Interviewer: The target is a PPOX class F420-dependent oxidoreductase from Kineococcus: MTTSPSAQDLLAATSYVLLTTFRKDGRAVPTPIWVAPMDGRMVAYTGADSGKVKRIRRDGRVLLAPCTARGKPLGDSVEGRATLLAPEDVPAVRAAVAAKYGLVYRLFAVGQRLAGLVGRGHADDASAALELRVGASGAA

The starting antibody Fv, numbered sequentially along its heavy (HC) and light (LC) chains, is: VH: EVQLVQSGAEVKKPGASVKVSCKASGYTFTDSVMHWVRQAPGQGLEWMGRIDPENGNTNYAQKFQGRVTMTRDTSISTAYMELSRLRSDDTAVYYCARGILDYWGQGTLVTVSS VL: QSVLTQPPSVSEAPRQRVTISCSGSSSNIGNSYVHWYQQLPGKAPKLLIYYNSFRPAGVSDRFSGSKSGTSASLAISGLQSEDEADYYCAAVDDSLDADVFGGGTKLTVL

Modelled complex:
């Protein structure tokens, strides 16, 4: 089936996605992230102990928008869902990000590994992988 | 199924206190804040405050500072709102609602009359 | 006085479209998301629209929400008698550190 690129395909191709997660009281916490396509999905990785991972573990409802590196929105937000992937998926997700961002990723990843070695080598072990899917999710 | 079930109607005299309970089920109680909202007869919705059940932290609307106390008992998934020094204009239906107010209790009528 | 301003009432004939406005400020609607609630007579409010424009499961696509600047709008198309209710907008206000509501709008289906 051939169609125009979906909203998800367009987001997966953009340089930065503004991922908005929500506190318990509904207040929004927008953060710019790198995303990549992987097997028809949109994936990201982030710190496993980050606030966004804690919020997603509680409630996977998110908003997604294209943005600048600093998080300035470049388009309208769409409703989406974020799902934590198994820790075993982190290497594949990191590879997908590396494939999309090339040299910028490699320089960033070296910096993270050096910081992790200085900080007791937790850079890779401290990552969580996310799947991001565009589409309505009901508040039940 | 998320449910919030509140205690029954109360009749109070001016100067008394009332404590309304809200028992939560169908979700992890500590994952969402609990709001209290009241509605006087024929009037609109008025936000009173919220409690984070995980740690007990509260935030009260300025109008109710000094008269309202919100608490919870995580062992029975129940939130409480106590309003003291009642006066006739506190007559209202009091609601609990979680999170972004996506689920509401059935309401508790509190009547303050002499 | 409510922090958010809504018309006290609106009315329209069956099958027609109506909009309900909600005006706020930069400390609330301009800087946060708007939710809408439907309250049928004698009932607790029910979530209708969240984060400006999204519908919970079970809410008809006849209801839509939007936001522009410091104002929000709820639109109801294909009006039905069961849509008669009070409608409230809500947002977080950063300067008050509180949730705030509109005064409510009574919808009458003629």
């Amino acid at each position: 089936m051939t169609t125009s690129p979906s909203a998800q395909d367009l987001l997966a191709a953009t340089s930065y996605v503004l991922l908005t997660t929500f506190r318990k009281d509904g207040r929004a916490v927008p953060t710019p992230i790198w995303v990549a396509p992987m097997d028809g999905r949109m994936v990201a990785y982030t710190g496993a102990d980050s606030g966004k991972v804690k919020r997603i573990r509680r409630d996977g409802r998110v908003l997604l928008a294209p943005c600048t590196a600093r998080g300035k929105p470049l388009g309208d937000s769409v409703e989406g869902r974020a799902t934590l992937l198994a820790p075993e998926d982190v290497p594949a997700v990191r590879a997908a990000v590396a494939a999309k961002y090339g040299l910028v990723y490699r320089l960033f990843a070296v910096g993270q590994r050096l910081a992790g070695l200085v900080g007791r080598g937790h850079a890779d072990d401290a990552s969580a992988a996310l799947e991001l899917r565009v589409g309505a999710s009901g508040a039940a | 199924e998320v449910q919030l079930v509140q205690s029954g109607a109360e009749v109070k005299k001016p100067g008394a206190s009332v404590k309304v309970s809200c028992k939560a089920s169908g979700y992890t109680f500590t994952d969402s804040v609990m709001h209290w909202v009241r509605q006087a007869p024929g009037q609109g919705l008025e936000w009173m405050g919220r409690i984070d059940p995980e740690n007990g932290n509260t935030n009260y609307a300025q109008k109710f500072q000094g008269r309202v106390t919100m608490t919870r008992d995580t062992s029975i998934s129940t939130a409480y709102m106590e309003l003291s020094r009642l006066r006739s204009d506190d007559t209202a239906v009091y609601y609990c609602a979680r999170g972004i107010l996506d689920y509401w209790g059935q309401g508790t009528l509190v009547t303050v009359s002499s | 006085q409510s922090v958010l301003t809504q018309p006290p009432s609106v009315s329209e004939a069956p099958r027609q479209r109506v909009t309900i406005s909600c005006s706020g400020s930069s400390s609330n609607i301009g800087n946060s998301y708007v939710h809408w609630y439907q309250q049928l007579p004698g009932k607790a409010p029910k979530l209708l629209i969240y984060y400006n424009s999204f519908r919970p499961a079970g809410v008809s696509d006849r209801f839509s929400g939007s936001k522009s600047g410091t104002s929000a709008s709820l639109a109801i198309s294909g009006l039905q008698s069961e849509d008669e209710a009070d409608y409230y907008c809500a947002a977080v206000d950063d300067s008050l550190d509180a949730d705030v509501f509109g005064g409510g709008t009574k919808l009458t289906v003629l």

Designer: All structures and binding outcomes here are computed, not measured.

Interviewer: What does LC V92I do?

Designer: It is predicted to bind better and becomes the incumbent. Both side chains rest against target R27. Isoleucine's extra carbon may cover more of the arginine's nonpolar stem.

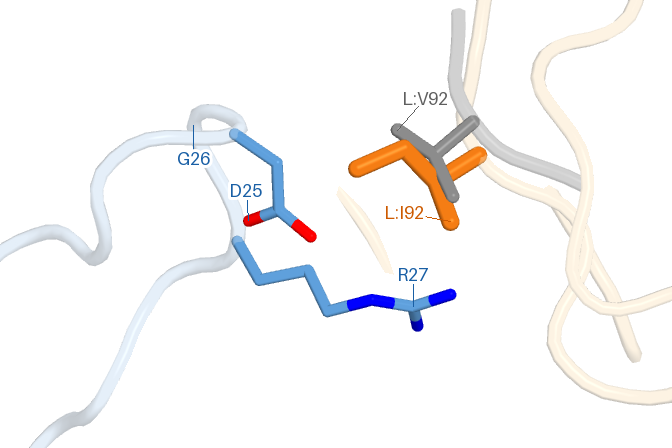
LC V92I beside target D25, G26 and R27, with the old side chain gray, the new one orange and the target blue. Dashes in these pictures mark polar contacts in a single prediction; some don't hold up in repeat predictions, and the text doesn't count them.

Interviewer: And HC T30W/LC Y50P?

Designer: Predicted binding is far worse. HC T30 makes a backbone hydrogen bond to target K24, which tryptophan only grazes. LC Y50, in the framework, lies against target E79 and hydrogen-bonds to it, whereas proline keeps no lasting contact. Either loss could be responsible.

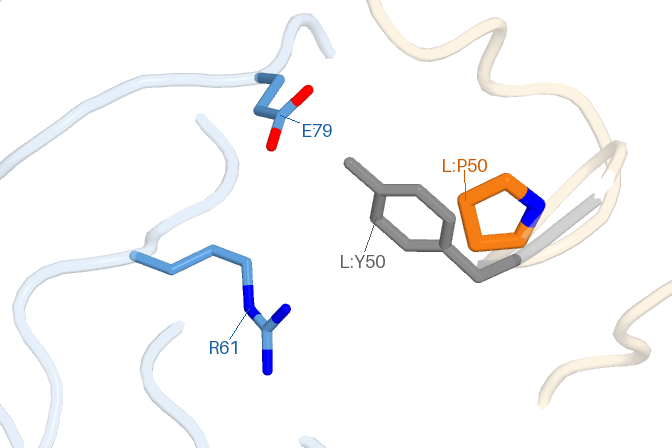
LC Y50P with target R61 and E79.

Interviewer: How does HC E54D/LC D94F fare?

Designer: By the model, it is far less likely to bind. In the incumbent, HC E54 forms a salt bridge with target K24, and LC D94 with target R27. Shortening one acid and removing the other could disrupt both pairs, but the mutant cannot be placed reliably enough to tell.

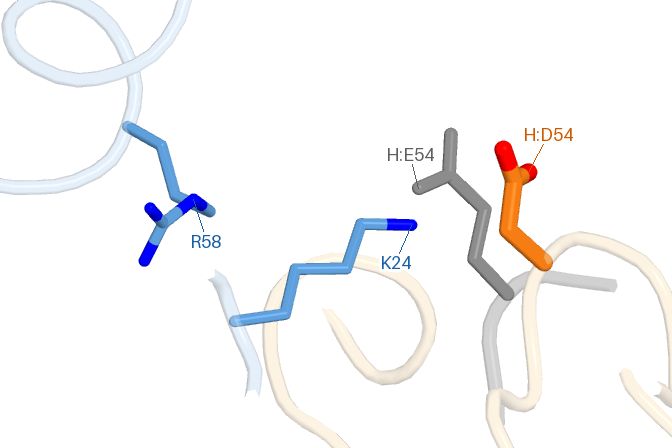
HC E54D with target K24 and R58.

Interviewer: What about LC S32N?

Designer: This mutant is predicted to bind better, so the change joins LC V92I in the incumbent. Serine has no stable contact, and the longer asparagine just brushes target R27. So faint a touch does not really explain the gain.

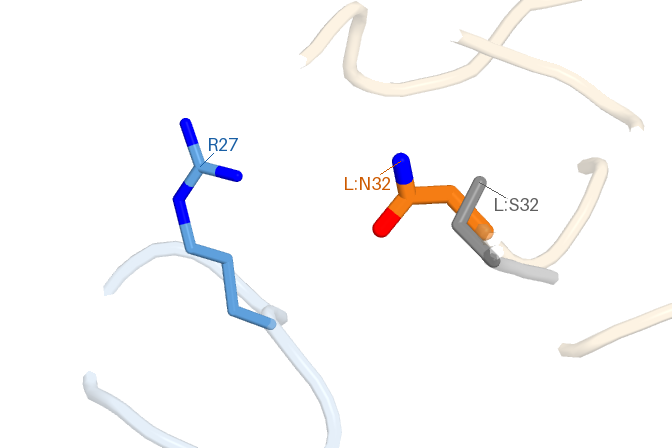
LC S32N with target R27.

Interviewer: What happens with HC G99D/LC F54N?

Designer: Modelled binding is far worse, and no dependable complex emerges. HC G99 sits at the edge of target K24 and D25, while LC F54 covers target L63, V78 and E79. Aspartate might crowd the site or repel target D25, and polar asparagine is probably a poor replacement for a ring on that largely hydrophobic patch.

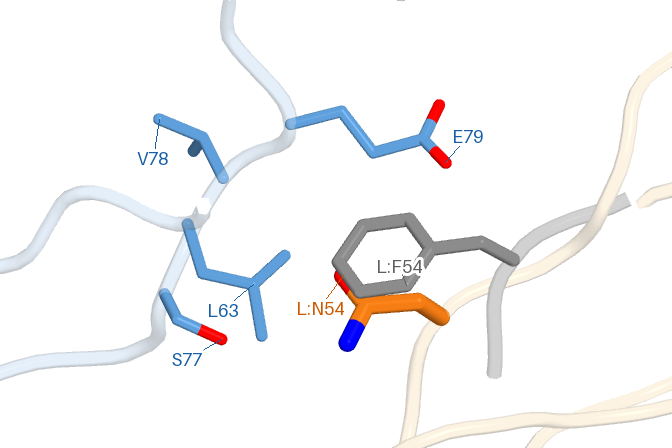
LC F54N with target L63, S77, V78 and E79.

Interviewer: And LC Y51K/D94F?

Designer: It is predicted to bind worse, in a different pose. LC Y51 leans on target F22, whereas the lysine ends up near target R61, another positive charge. LC 94 trades its salt bridge with target R27 for packing against target L18 and P30. The new nonpolar contacts apparently do not repay the combined losses.

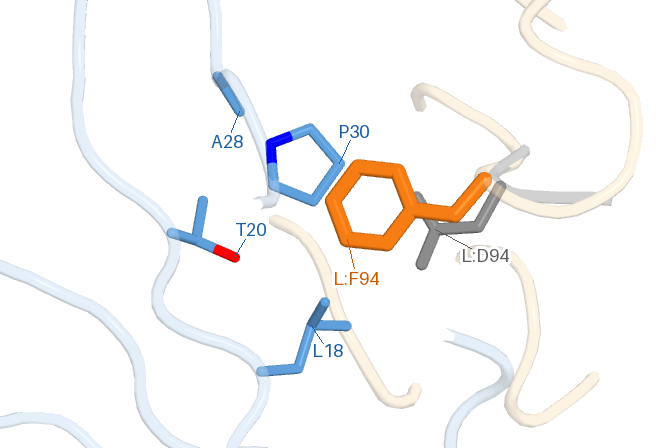
LC D94F with target L18, T20, A28 and P30, the old binder laid onto the new pose.

Interviewer: Where does HC I100R/LC D97N land?

Designer: About level in predicted binding, so the incumbent stays. HC I100 skims target G26, while arginine reaches target F22 and pairs with target D59, though close to the positive target R61. LC 97 exchanges its salt bridge to target R27 for a hydrogen bond, and LC Y51 gains contact with target L63. Gains and costs may cancel.

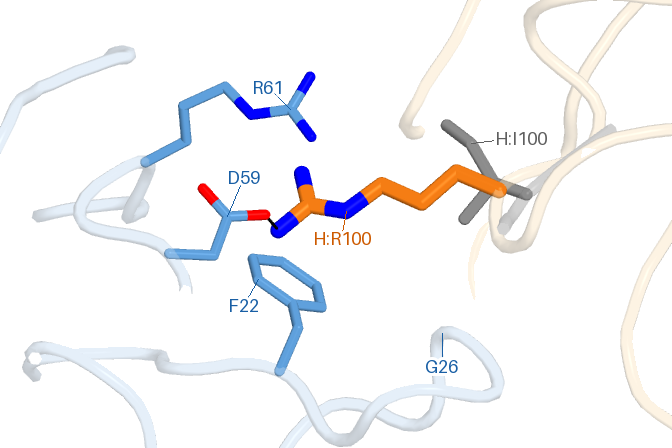
HC I100R with target F22, G26, D59 and R61.

Interviewer: What does the reversal LC I92V do?

Designer: The model finds it less likely to bind, and isoleucine stays. Valine still touches target R27, so the comparison again suggests that the larger side chain fits that arginine more snugly.

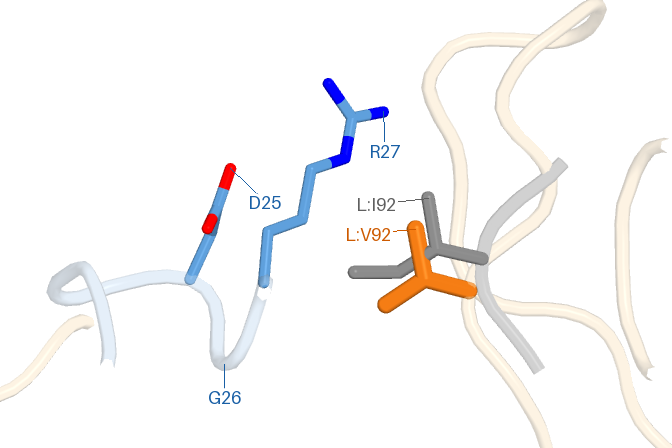
LC I92V with target D25, G26 and R27.

Interviewer: And HC V33A?

Designer: Predicted binding is essentially unchanged, and valine is kept. Alanine retains the packing against target K24 and D25 and adds a hydrogen bond between its backbone and that of K24. HC I100 also settles against target G26. Valine's branches seem dispensable here.

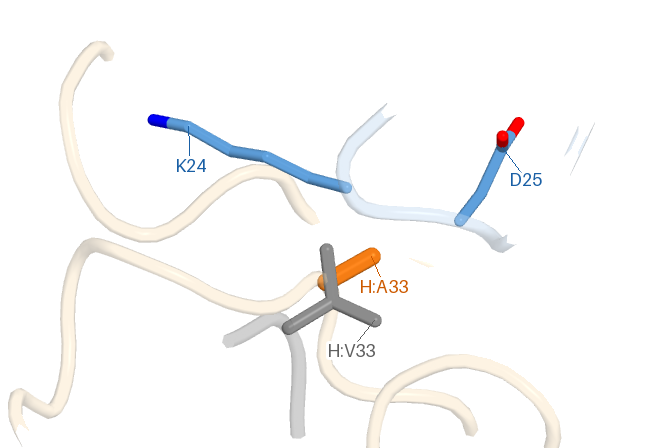
HC V33A with target K24 and D25.

Interviewer: What is the result of LC Y51I/I92Q?

Designer: It is predicted to bind far worse. In the incumbent, LC Y51 rests on target F22 and LC I92 on target R27. Losing the ring and putting a polar group beside the arginine might weaken both contacts, but the mutant's pose is too uncertain to show what replaces them.

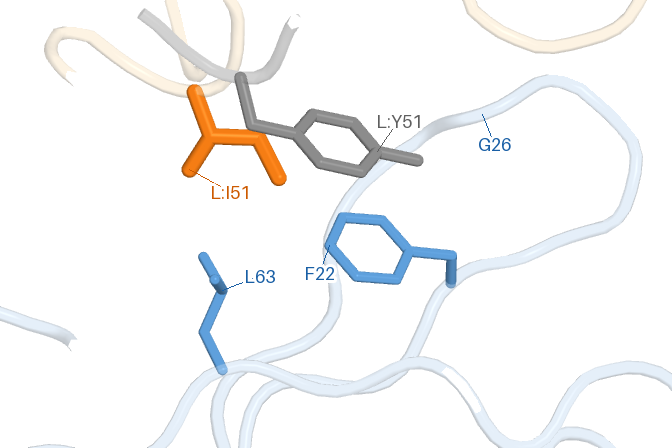
LC Y51I with target F22, G26 and L63.

Interviewer: How about HC D52T?

Designer: That mutant is predicted to bind worse. Aspartate both lies against target K24 and forms a salt bridge with it, while neutral threonine hardly reaches it. This single change suggests that the lysine needs an acid here even with HC E54 nearby.

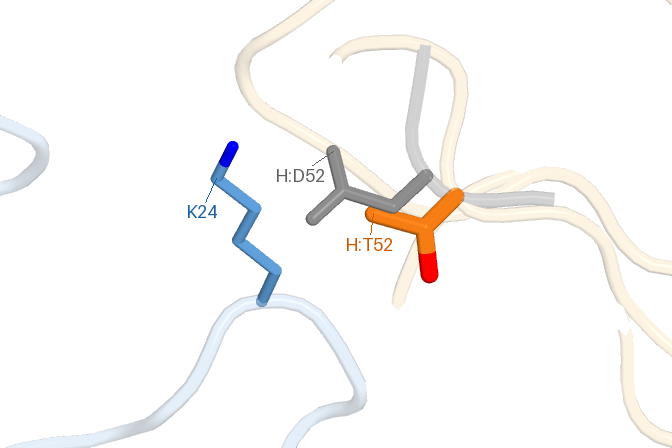
HC D52T with target K24.

Interviewer: What comes of HC I100S?

Designer: By the model it is about as likely to bind, so the incumbent stands. Either side chain only grazes target G26. Elsewhere, HC D102 gains a salt bridge with target R61 and LC Y51 meets target L63, without a net benefit.

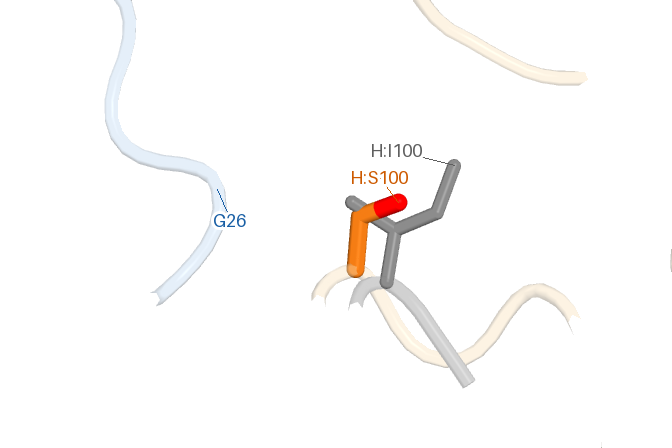
HC I100S with target G26.

Interviewer: And HC S32F/I100S?

Designer: The pair is predicted to bind better, and both changes enter the incumbent. HC S32 has no steady partner, but phenylalanine reaches target D59 and A140. HC S100 lightly touches target D25 and G26, HC V33 gains a backbone hydrogen bond with target K24, and HC D102 again pairs with target R61. Since HC I100S alone makes little difference, the added ring probably supplies the gain, perhaps helped by the serine.

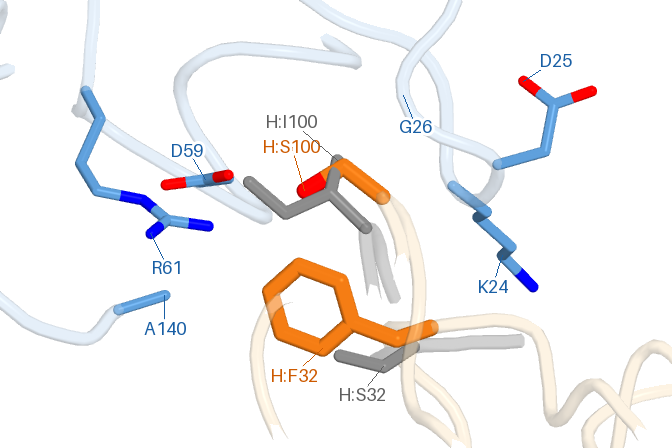
HC S32F/I100S with target K24, D25, G26, D59, R61 and A140.

Interviewer: What does LC D93T do?

Designer: It is far less likely to bind, by the model, which finds no trustworthy placement for it. The aspartate scarcely touches target R27, so direct contacts do not explain the drop. It may help shape the loop carrying LC I92, D94 and D97, which all engage that arginine.

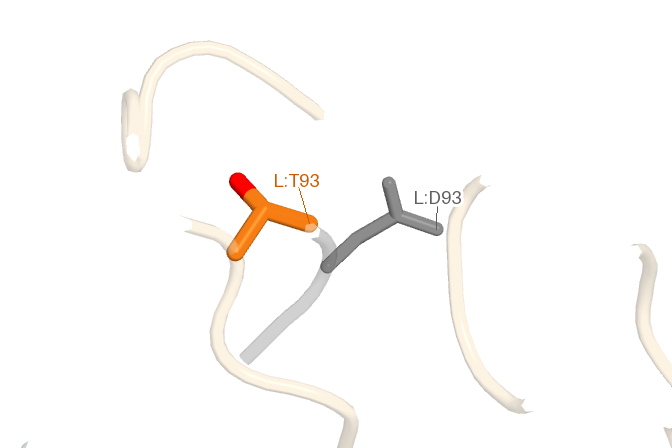
LC D93T, with no target residue near enough to draw.

Interviewer: How does HC F32S/D102L compare?

Designer: Predicted binding is much worse. Serine gives up the ring's contacts with target D59 and A140 and merely brushes target K24. Leucine loses the salt bridge to target R61 and finds no replacement. Both losses plausibly matter, though their shares cannot be separated.

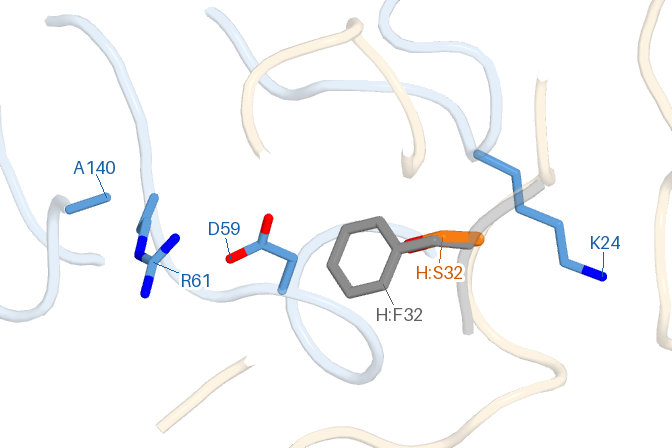
HC F32S with target K24, D59, R61 and A140.

Interviewer: And HC V33T?

Designer: The model sees no real difference in binding, so valine remains. Similarly shaped threonine keeps the packing against target K24 and D25 and the backbone bond, and adds another hydrogen bond to the K24 backbone. That bond may only repay the cost of taking a hydroxyl out of water.

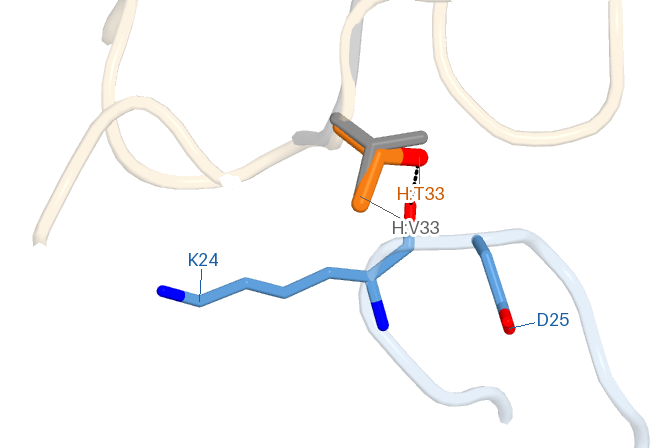
HC V33T with target K24 and D25.

Interviewer: What about HC E54W/LC I92Q?

Designer: It is predicted to bind far worse. Tryptophan forfeits the salt bridge to target K24 and barely meets it, and HC D52 stops packing against that lysine too. Glutamine still lies along target R27 and hydrogen-bonds to the target D25 backbone, while LC Y51 bonds to the target G26 backbone. The loosened hold on the lysine may outweigh these additions, but glutamine could also be costly.

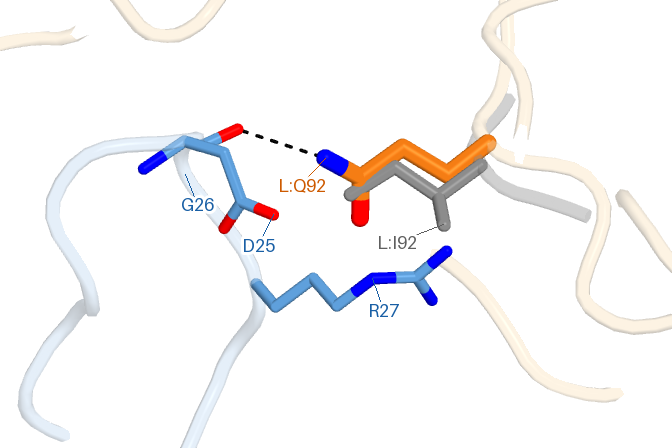
LC I92Q with target D25, G26 and R27.

Interviewer: Which design is best overall?

Designer: The incumbent carrying HC S32F/I100S and LC S32N/V92I. It is predicted to bind far better than the start, with a confidently modelled interface.

Its sequence is: VH: EVQLVQSGAEVKKPGASVKVSCKASGYTFTDFVMHWVRQAPGQGLEWMGRIDPENGNTNYAQKFQGRVTMTRDTSISTAYMELSRLRSDDTAVYYCARGSLDYWGQGTLVTVSS VL: QSVLTQPPSVSEAPRQRVTISCSGSSSNIGNNYVHWYQQLPGKAPKLLIYYNSFRPAGVSDRFSGSKSGTSASLAISGLQSEDEADYYCAAIDDSLDADVFGGGTKLTVL

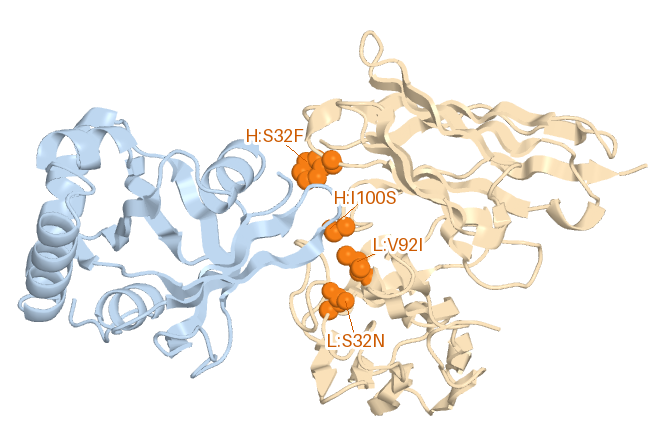
The whole final complex, target pale blue and binder pale orange, with side chains that differ from the start as orange spheres.

Interviewer: What does this target want from a binder?

Designer: The predictions favor acids facing its positive side chains: HC D52 and E54 at target K24, LC D94 and D97 at target R27, and HC D102 at target R61. Of these, only HC D52 is changed alone, and asparagine at LC 97 is tolerated alongside HC I100R.

They also favor isoleucine over valine at LC 92, asparagine over serine at LC 32, and phenylalanine at HC 32 against target D59 and A140. The aromatic LC Y50, Y51 and F54 cover target F22, L63, V78 and E79 and look worth keeping, though that evidence comes from paired changes.

HC 33 accepts alanine, valine or threonine, and HC 100 seems permissive. The predictions argue against swapping the salt-bridging acids for hydrophobic residues, stripping away the rings, or assuming that a residue with little contact, such as LC D93, is free to change.